# A minibinder against a metallopeptidase family protein

Our target was a metallopeptidase family protein from the Terrabacteria group.

Target sequence: MIDVSDDDFEELVDRGLRLIPRQLLDALDNVAIVVEDHNDEDPSILGLYHGVALTERSVEWPTFLPDKISIYKDALCRYCSTHDQLVEEVAVTVVHEIGHHFGIDDARLHELGWG

Starting minibinder: QHEEEEIEMAFVMEGKNFRFVRILFRRGKRPWLRFWIIVPKGASALASFRFLLEKEDEQERLAEHHQ

Folding the sequences together gives this model.
Amino acid sequence: MIDVSDDDFEELVDRGLRLIPRQLLDALDNVAIVVEDHNDEDPSILGLYHGVALTERSVEWPTFLPDKISIYKDALCRYCSTHDQLVEEVAVTVVHEIGHHFGIDDARLHELGWG
Amino acid sequence: QHEEEEIEMAFVMEGKNFRFVRILFRRGKRPWLRFWIIVPKGASALASFRFLLEKEDEQERLAEHHQ
């Protein structure tokens, strides 16, 4: 378990976002990321994607609502033992949840090294 | 006065047709909330966040009514 300030944690999220490959970054649409303490239903999960992937959206029913990605600070801090580990896990978690926005399933994300 | 809102915005990075903007938001004495949103170039970051915030407040009111 590691203790970091909210300000330090938000910088780790920023760094993770900067790791998104340019081709994927330029294709992002209508997403919002929020930092939360934990998920009440499963406090051990590190992140969660709430929405419909771009590959599954109907072009006849455009949505104005952003997809929501939750990044769980307390869960990530409990999962990690060192600051260097936390830096890496935050970045992996951010990229992993972004992958779901593009319809990349968990098995494929693991093959690509994104958790 | 009791519903005072504080909003701080910071540029994070730029995509092809959008900016990624970090928003720090607080109501009254509550803890700061941290959001990262996509803002189309030429669009208002404040308006984009206000729309998201209004949607979240509506969901919260509905949940409290049903709970």
């Amino acid at each position: 378990m590691i203790d970091v300030s909210d300000d330090d944690f938000e910088e780790l999220v920023d760094r993770g976002l900067r790791l998104i490959p340019r081709q994927l970054l330029d294709a992002l649409d209508n997403v919002a990321i929020v930092v939360e303490d934990h998920n009440d239903e499963d406090p051990s999960i590190l992140g969660l994607y709430h929405g419909v992937a771009l590959t599954e959206r109907s072009v006849e029913w455009p949505t104005f609502l952003p997809d929501k990605i939750s990044i769980y600070k307390d869960a990530l801090c409990r999962y990690c033992s060192t600051h260097d580990q936390l830096v890496e896990e935050v970045a992996v978690t951010v990229v992993h949840e972004i992958g779901h926005h593009f319809g990349i399933d968990d098995a494929r994300l693991h093959e690509l090294g994104w958790g | 006065q009791h519903e005072e809102e504080e909003i701080e915005m910071a540029f994070v990075m730029e995509g092809k047709n959008f900016r990624f903007v970090r928003i720090l938001f607080r109501r009254g004495k509550r803890p700061w909330l941290r959001f990262w949103i996509i803002v189309p170039k030429g669009a208002s970051a404040l308006a984009s966040f206000r729309f998201l915030l209004e949607k979240e407040d509506e969901q919260e009111r509905l949940a409290e009514h049903h709970q």

Every structure and outcome here was computed, with a prediction model's interface score standing in for an assay.

## The binder's sheet and neighboring helix

Let's begin with the starting design as our reference and a mutant carrying V12E and I38K. Computed binding went down sharply. In the binder's first strand, V12 had only grazed target D14 and R18, while I38, in the third, had rested against target L28. The mutant could not be placed reliably. Charge may have been unwelcome at either site, but we cannot say which substitution mattered.

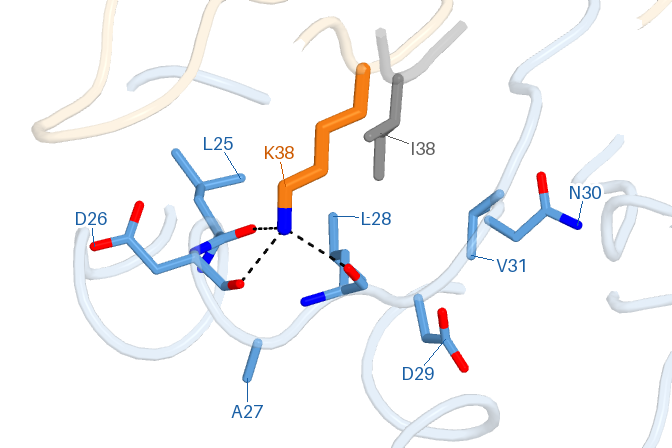
Binder I38K, with the old side chain gray, the new one orange and target residues L25 through V31 blue. Each close-up shows one of several predicted models, with close polar atoms joined by dashes; the discussion ignores those that don't recur across predictions.

Next came K55Y, in the binder's helix, and the predicted effect was strongly positive. Lysine had just brushed target L65, whereas tyrosine packed against both V52 and L65. An aromatic ring presumably covered these hydrophobic loop residues better than a flexible, charged chain. This mutant became the reference.

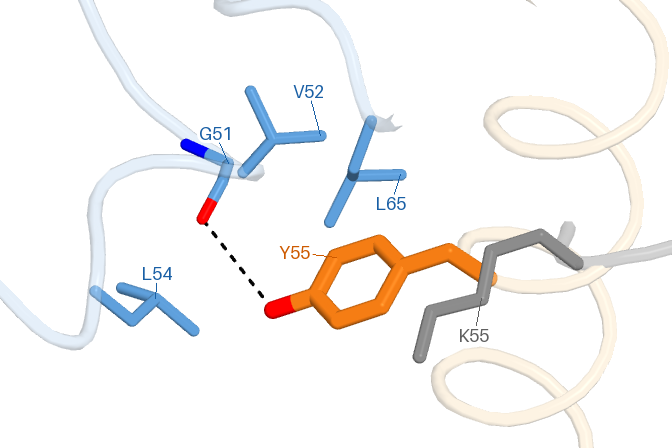
Binder K55Y beside target V52, L54 and L65.

On that background, F20L with L24R, both in the second strand, proved far superior by the score. The smaller residue at 20 kept target L17 but released L25, which binder M13 picked up. Position 24, previously without a steady partner, formed a salt bridge to target E10. Matching that negative charge plausibly helped, although repacking may also have contributed. Both substitutions were carried forward.

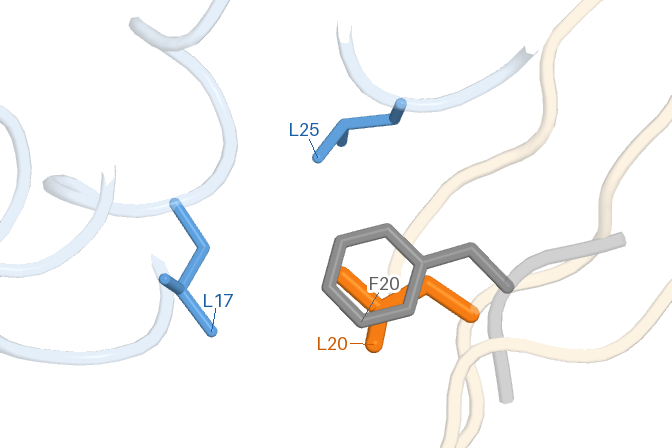
Binder F20L with target L17 and L25.

What about lysine in place of arginine? With R24K and R34K, computed binding went down. Position 24 still paired with target E10, and third-strand position 34 with D7 and E10. However, 34 lost its backbone hydrogen bond to target V35 and exchanged packing against D6 for a hydrogen bond. Charge alone apparently was not enough at one or both sites, where arginine's broad, flat tip may have fitted better.

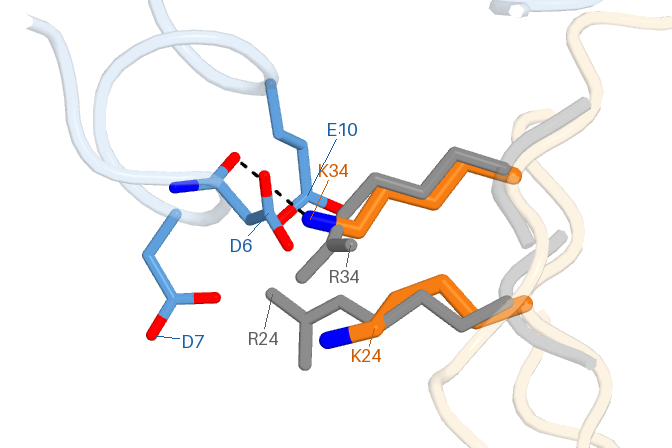
Binder R24K and R34K near target D6, D7 and E10.

Further along the third strand, V39H was far inferior by the score. Valine had scarcely reached target D29 and N30, while histidine met D26 and hydrogen-bonded to the backbones of L28 and N30. Meanwhile, binder M13 lost target R22 and L25, and binder E14 lost its backbone bond to target R22. The local gains may have come at the first strand's expense.

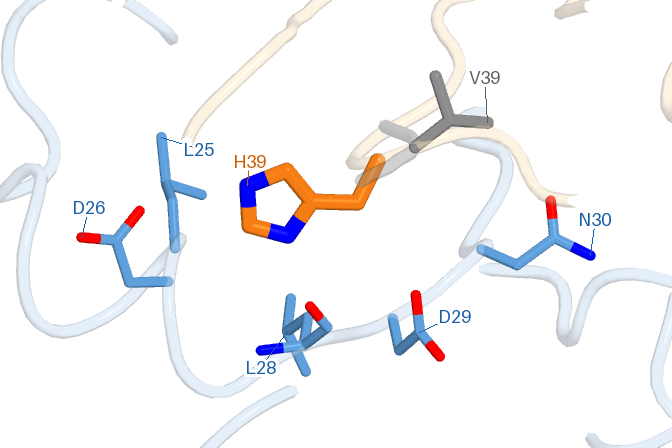
Binder V39H alongside target D26, L28, D29 and N30.

For L33R with F51M, the predicted effect was positive. In the helix, F51 had touched target W61 and F64, and methionine extended that footprint to P62 and L65, perhaps by bending to fit the nonpolar loop. Third-strand position 33 went from no steady contact to a glancing one with target V34. Neither substitution was tested alone, and both entered the reference.

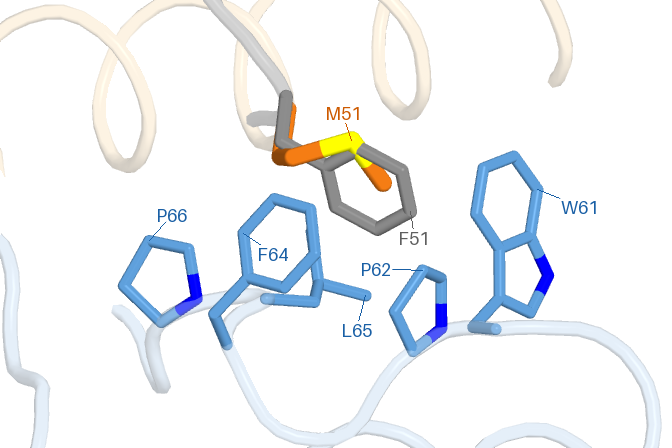
Binder F51M with target W61, P62, F64 and L65.

Back in the second strand, L20A with R22G sent computed binding down. Alanine no longer reached target L17, and glycine gave up the salt bridges to target E10 and D14. Binder R34 picked up D14, evidently without making good the loss. Reduced packing, lost charge pairing and glycine's flexibility were all possible causes.

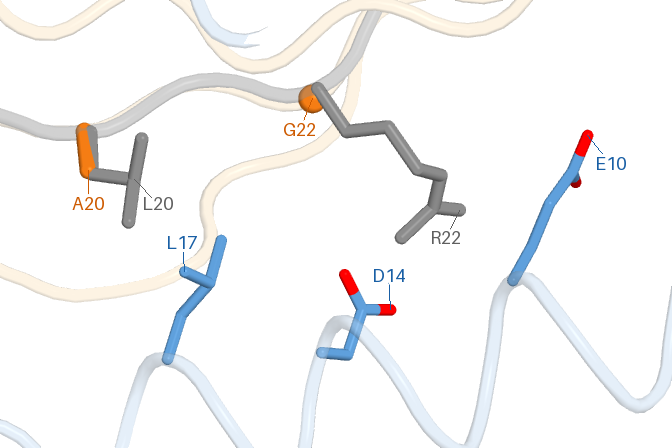
Binder L20A and R22G with target E10, D14 and L17.

## Along the target's loops and strand edge

Returning to the helix, Y55F left computed binding about unchanged, so the reference kept tyrosine. Phenylalanine retained target L65 and traded V52 and W61 for E56. The hydroxyl therefore seemed dispensable, supporting the idea that the ring explained the advantage over lysine.

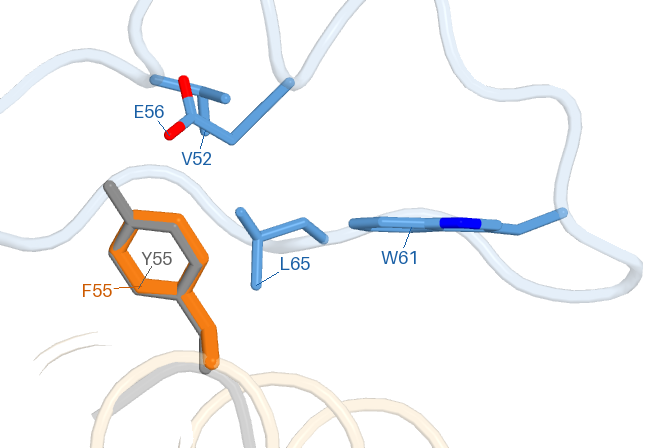
Binder Y55F among target V52, E56, W61 and L65.

Two helical turns away, S48I had a strongly negative predicted effect. Serine had hydrogen-bonded to target N30, but isoleucine found no steady partner, and binder P40 also lost target D29. A branched hydrocarbon cannot replace a hydroxyl's hydrogen bond, and its bulk may have disturbed the fit too.

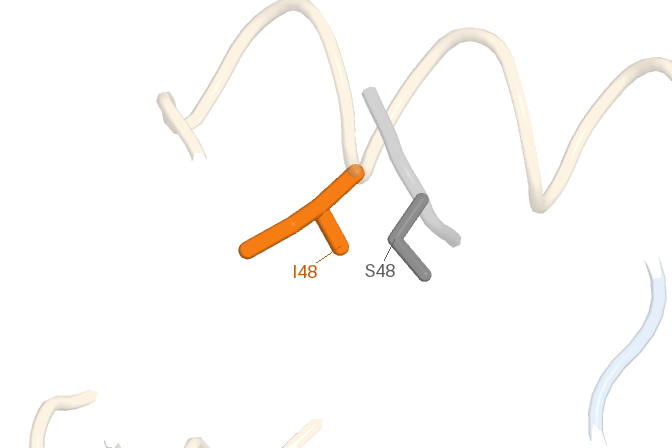
Binder S48I, with the old binder overlaid on the new pose and no target residue near enough to draw.

The mutant combining F35L and P40H was level with the reference by the score and was set aside. These third-strand positions kept their respective target partners, V34 and D29, suggesting that neither contact required the original side chain.

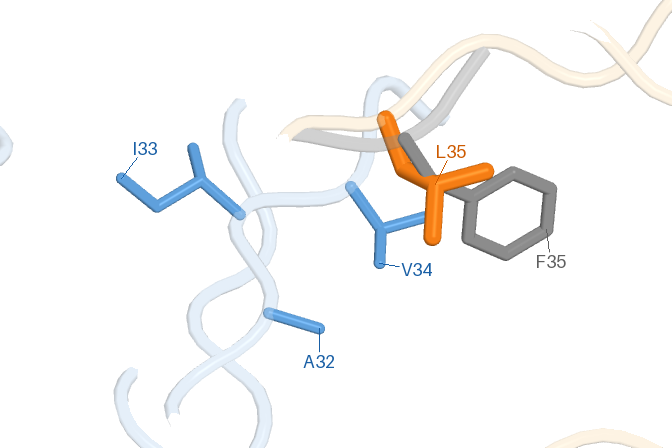
Binder F35L next to target A32, I33 and V34.

In a binder loop, K16P had an essentially neutral predicted effect. Proline settled against target D26, which lysine had only skimmed, and binder I38 regained target L28. Those additions brought no evident benefit, and lysine stayed.

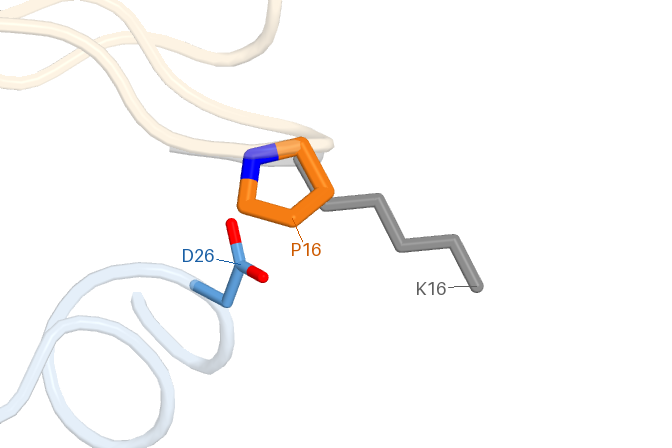
Binder K16P beside target D26.

With M51Y, computed binding held roughly steady, and methionine was retained. Tyrosine kept target F64 and L65 while giving up W61 and P62. Notice how this tempered our earlier reading: a ring was acceptable here, and methionine's wider reach was apparently unnecessary. Both residues touched L65, which the original phenylalanine had not.

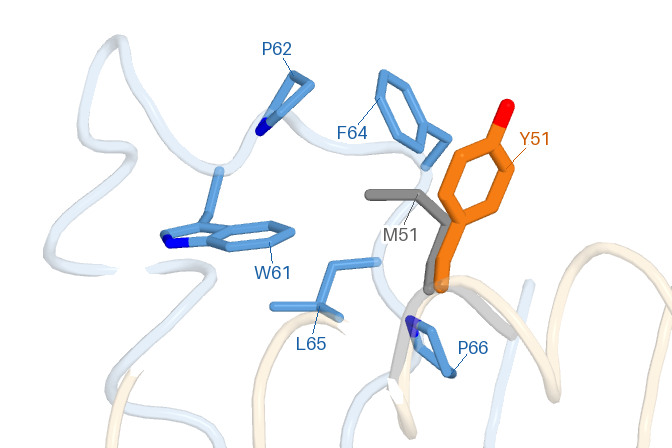
Binder M51Y with target W61, P62, F64 and L65.

## The binder's second and third strands

F25V was comparable to the reference by the score and was not adopted. Neither side chain at this second-strand position made steady contact with the target, which probably explained the indifference.

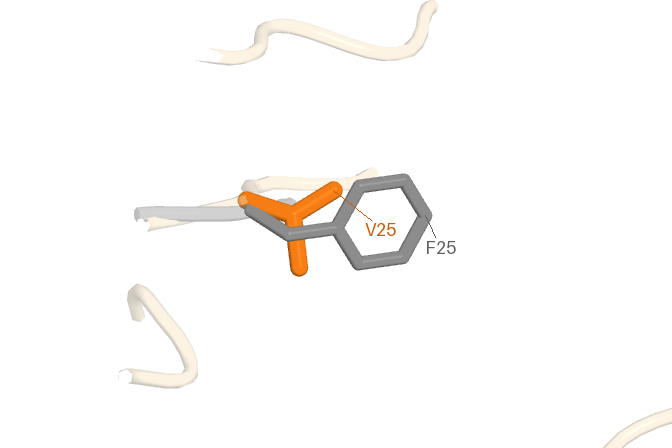
Binder F25V, with no target residue close enough to show.

Pairing M13I with W36N gave a negative predicted effect. Tryptophan had stretched from the third strand across target E10, V13, L17, I33 and V35 and hydrogen-bonded to D14. Asparagine preserved only the L17 contact and the backbone bond to I33. Losing the large ring was a plausible cause, but first-strand position 13 also let go of target L25, so the two effects could not be separated.

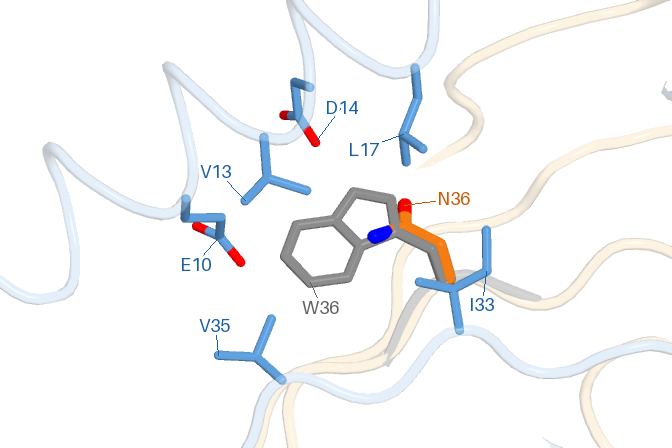
Binder W36N amid target E10, V13, D14, L17, I33 and V35.

For I37F with L46R, computed binding hardly moved, and the reference stood. Phenylalanine lay against target A32 just as isoleucine had, while helix position 46 had no steady partner before or after. The added bulk and charge seemingly found little to do.

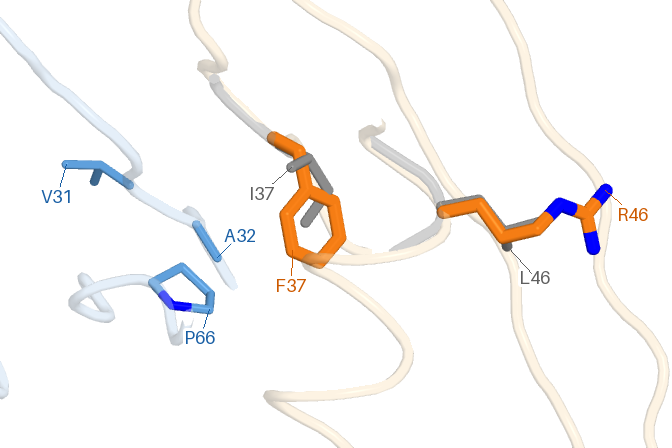
Binder I37F and L46R with target V31, A32 and P66.

F35A was also about equal by the score and was not kept. Even alanine maintained the contact with target V34. Together with the leucine variant, this suggested that side-chain size mattered little at position 35.

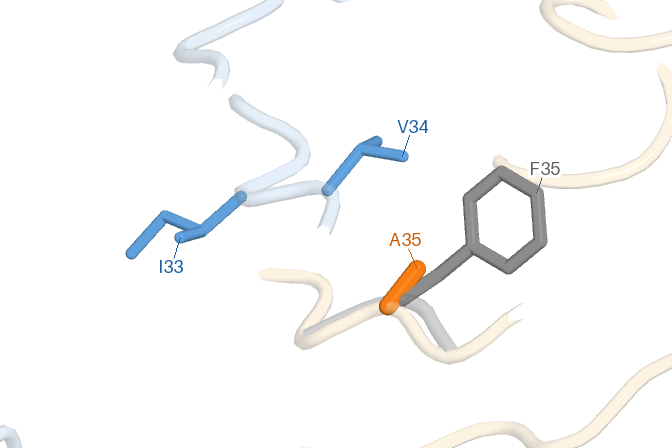
Binder F35A beside target I33 and V34.

## The interface as a whole

The best design overall carried F20L, L24R, L33R, F51M and K55Y. It was far superior to the start by the score, and its interface was confidently predicted.

Final sequence: QHEEEEIEMAFVMEGKNFRLVRIRFRRGKRPWRRFWIIVPKGASALASFRMLLEYEDEQERLAEHHQ

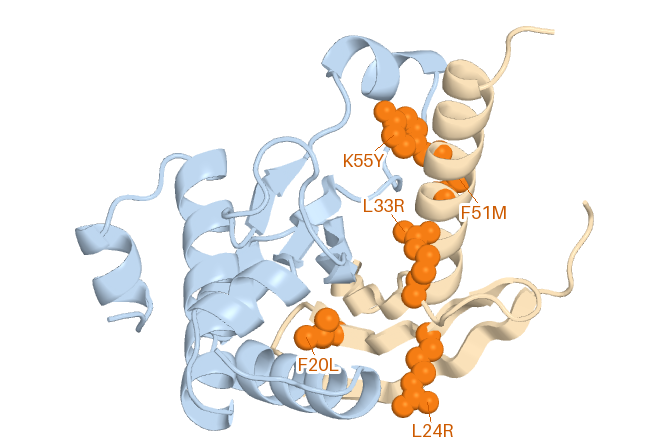
The final complex, with the target pale blue, the binder pale orange and side chains differing from the start as orange spheres.

So what did this target want from a binder? The predictions favored a strand paired with the target's own, through backbone bonds from binder positions 34, 36 and 38. They favored arginines at 22, 24 and 34 facing the acidic helix patch of target D7, E10 and D14. Beside these, a large aromatic at 36 and medium-sized nonpolar residues at 13 and 20 covered hydrophobic surface, although the evidence for all these side chains came from paired substitutions.

On the binder's helix, the predictions favored a small hydrogen-bonding residue at 48 for target N30, methionine or tyrosine at 51, and an aromatic ring at 55 near target L65. Binder positions 16, 25, 35, 37, 40 and 46 tolerated the alternatives tried.

The changes to avoid were isoleucine at 48, histidine at 39, and the combinations that put charges at 12 and 38, put lysines at 24 and 34, trimmed 20 and 22, or replaced M13 and W36. Extra local contacts alone did not guarantee better predicted binding, so each substitution had to be read against the whole interface.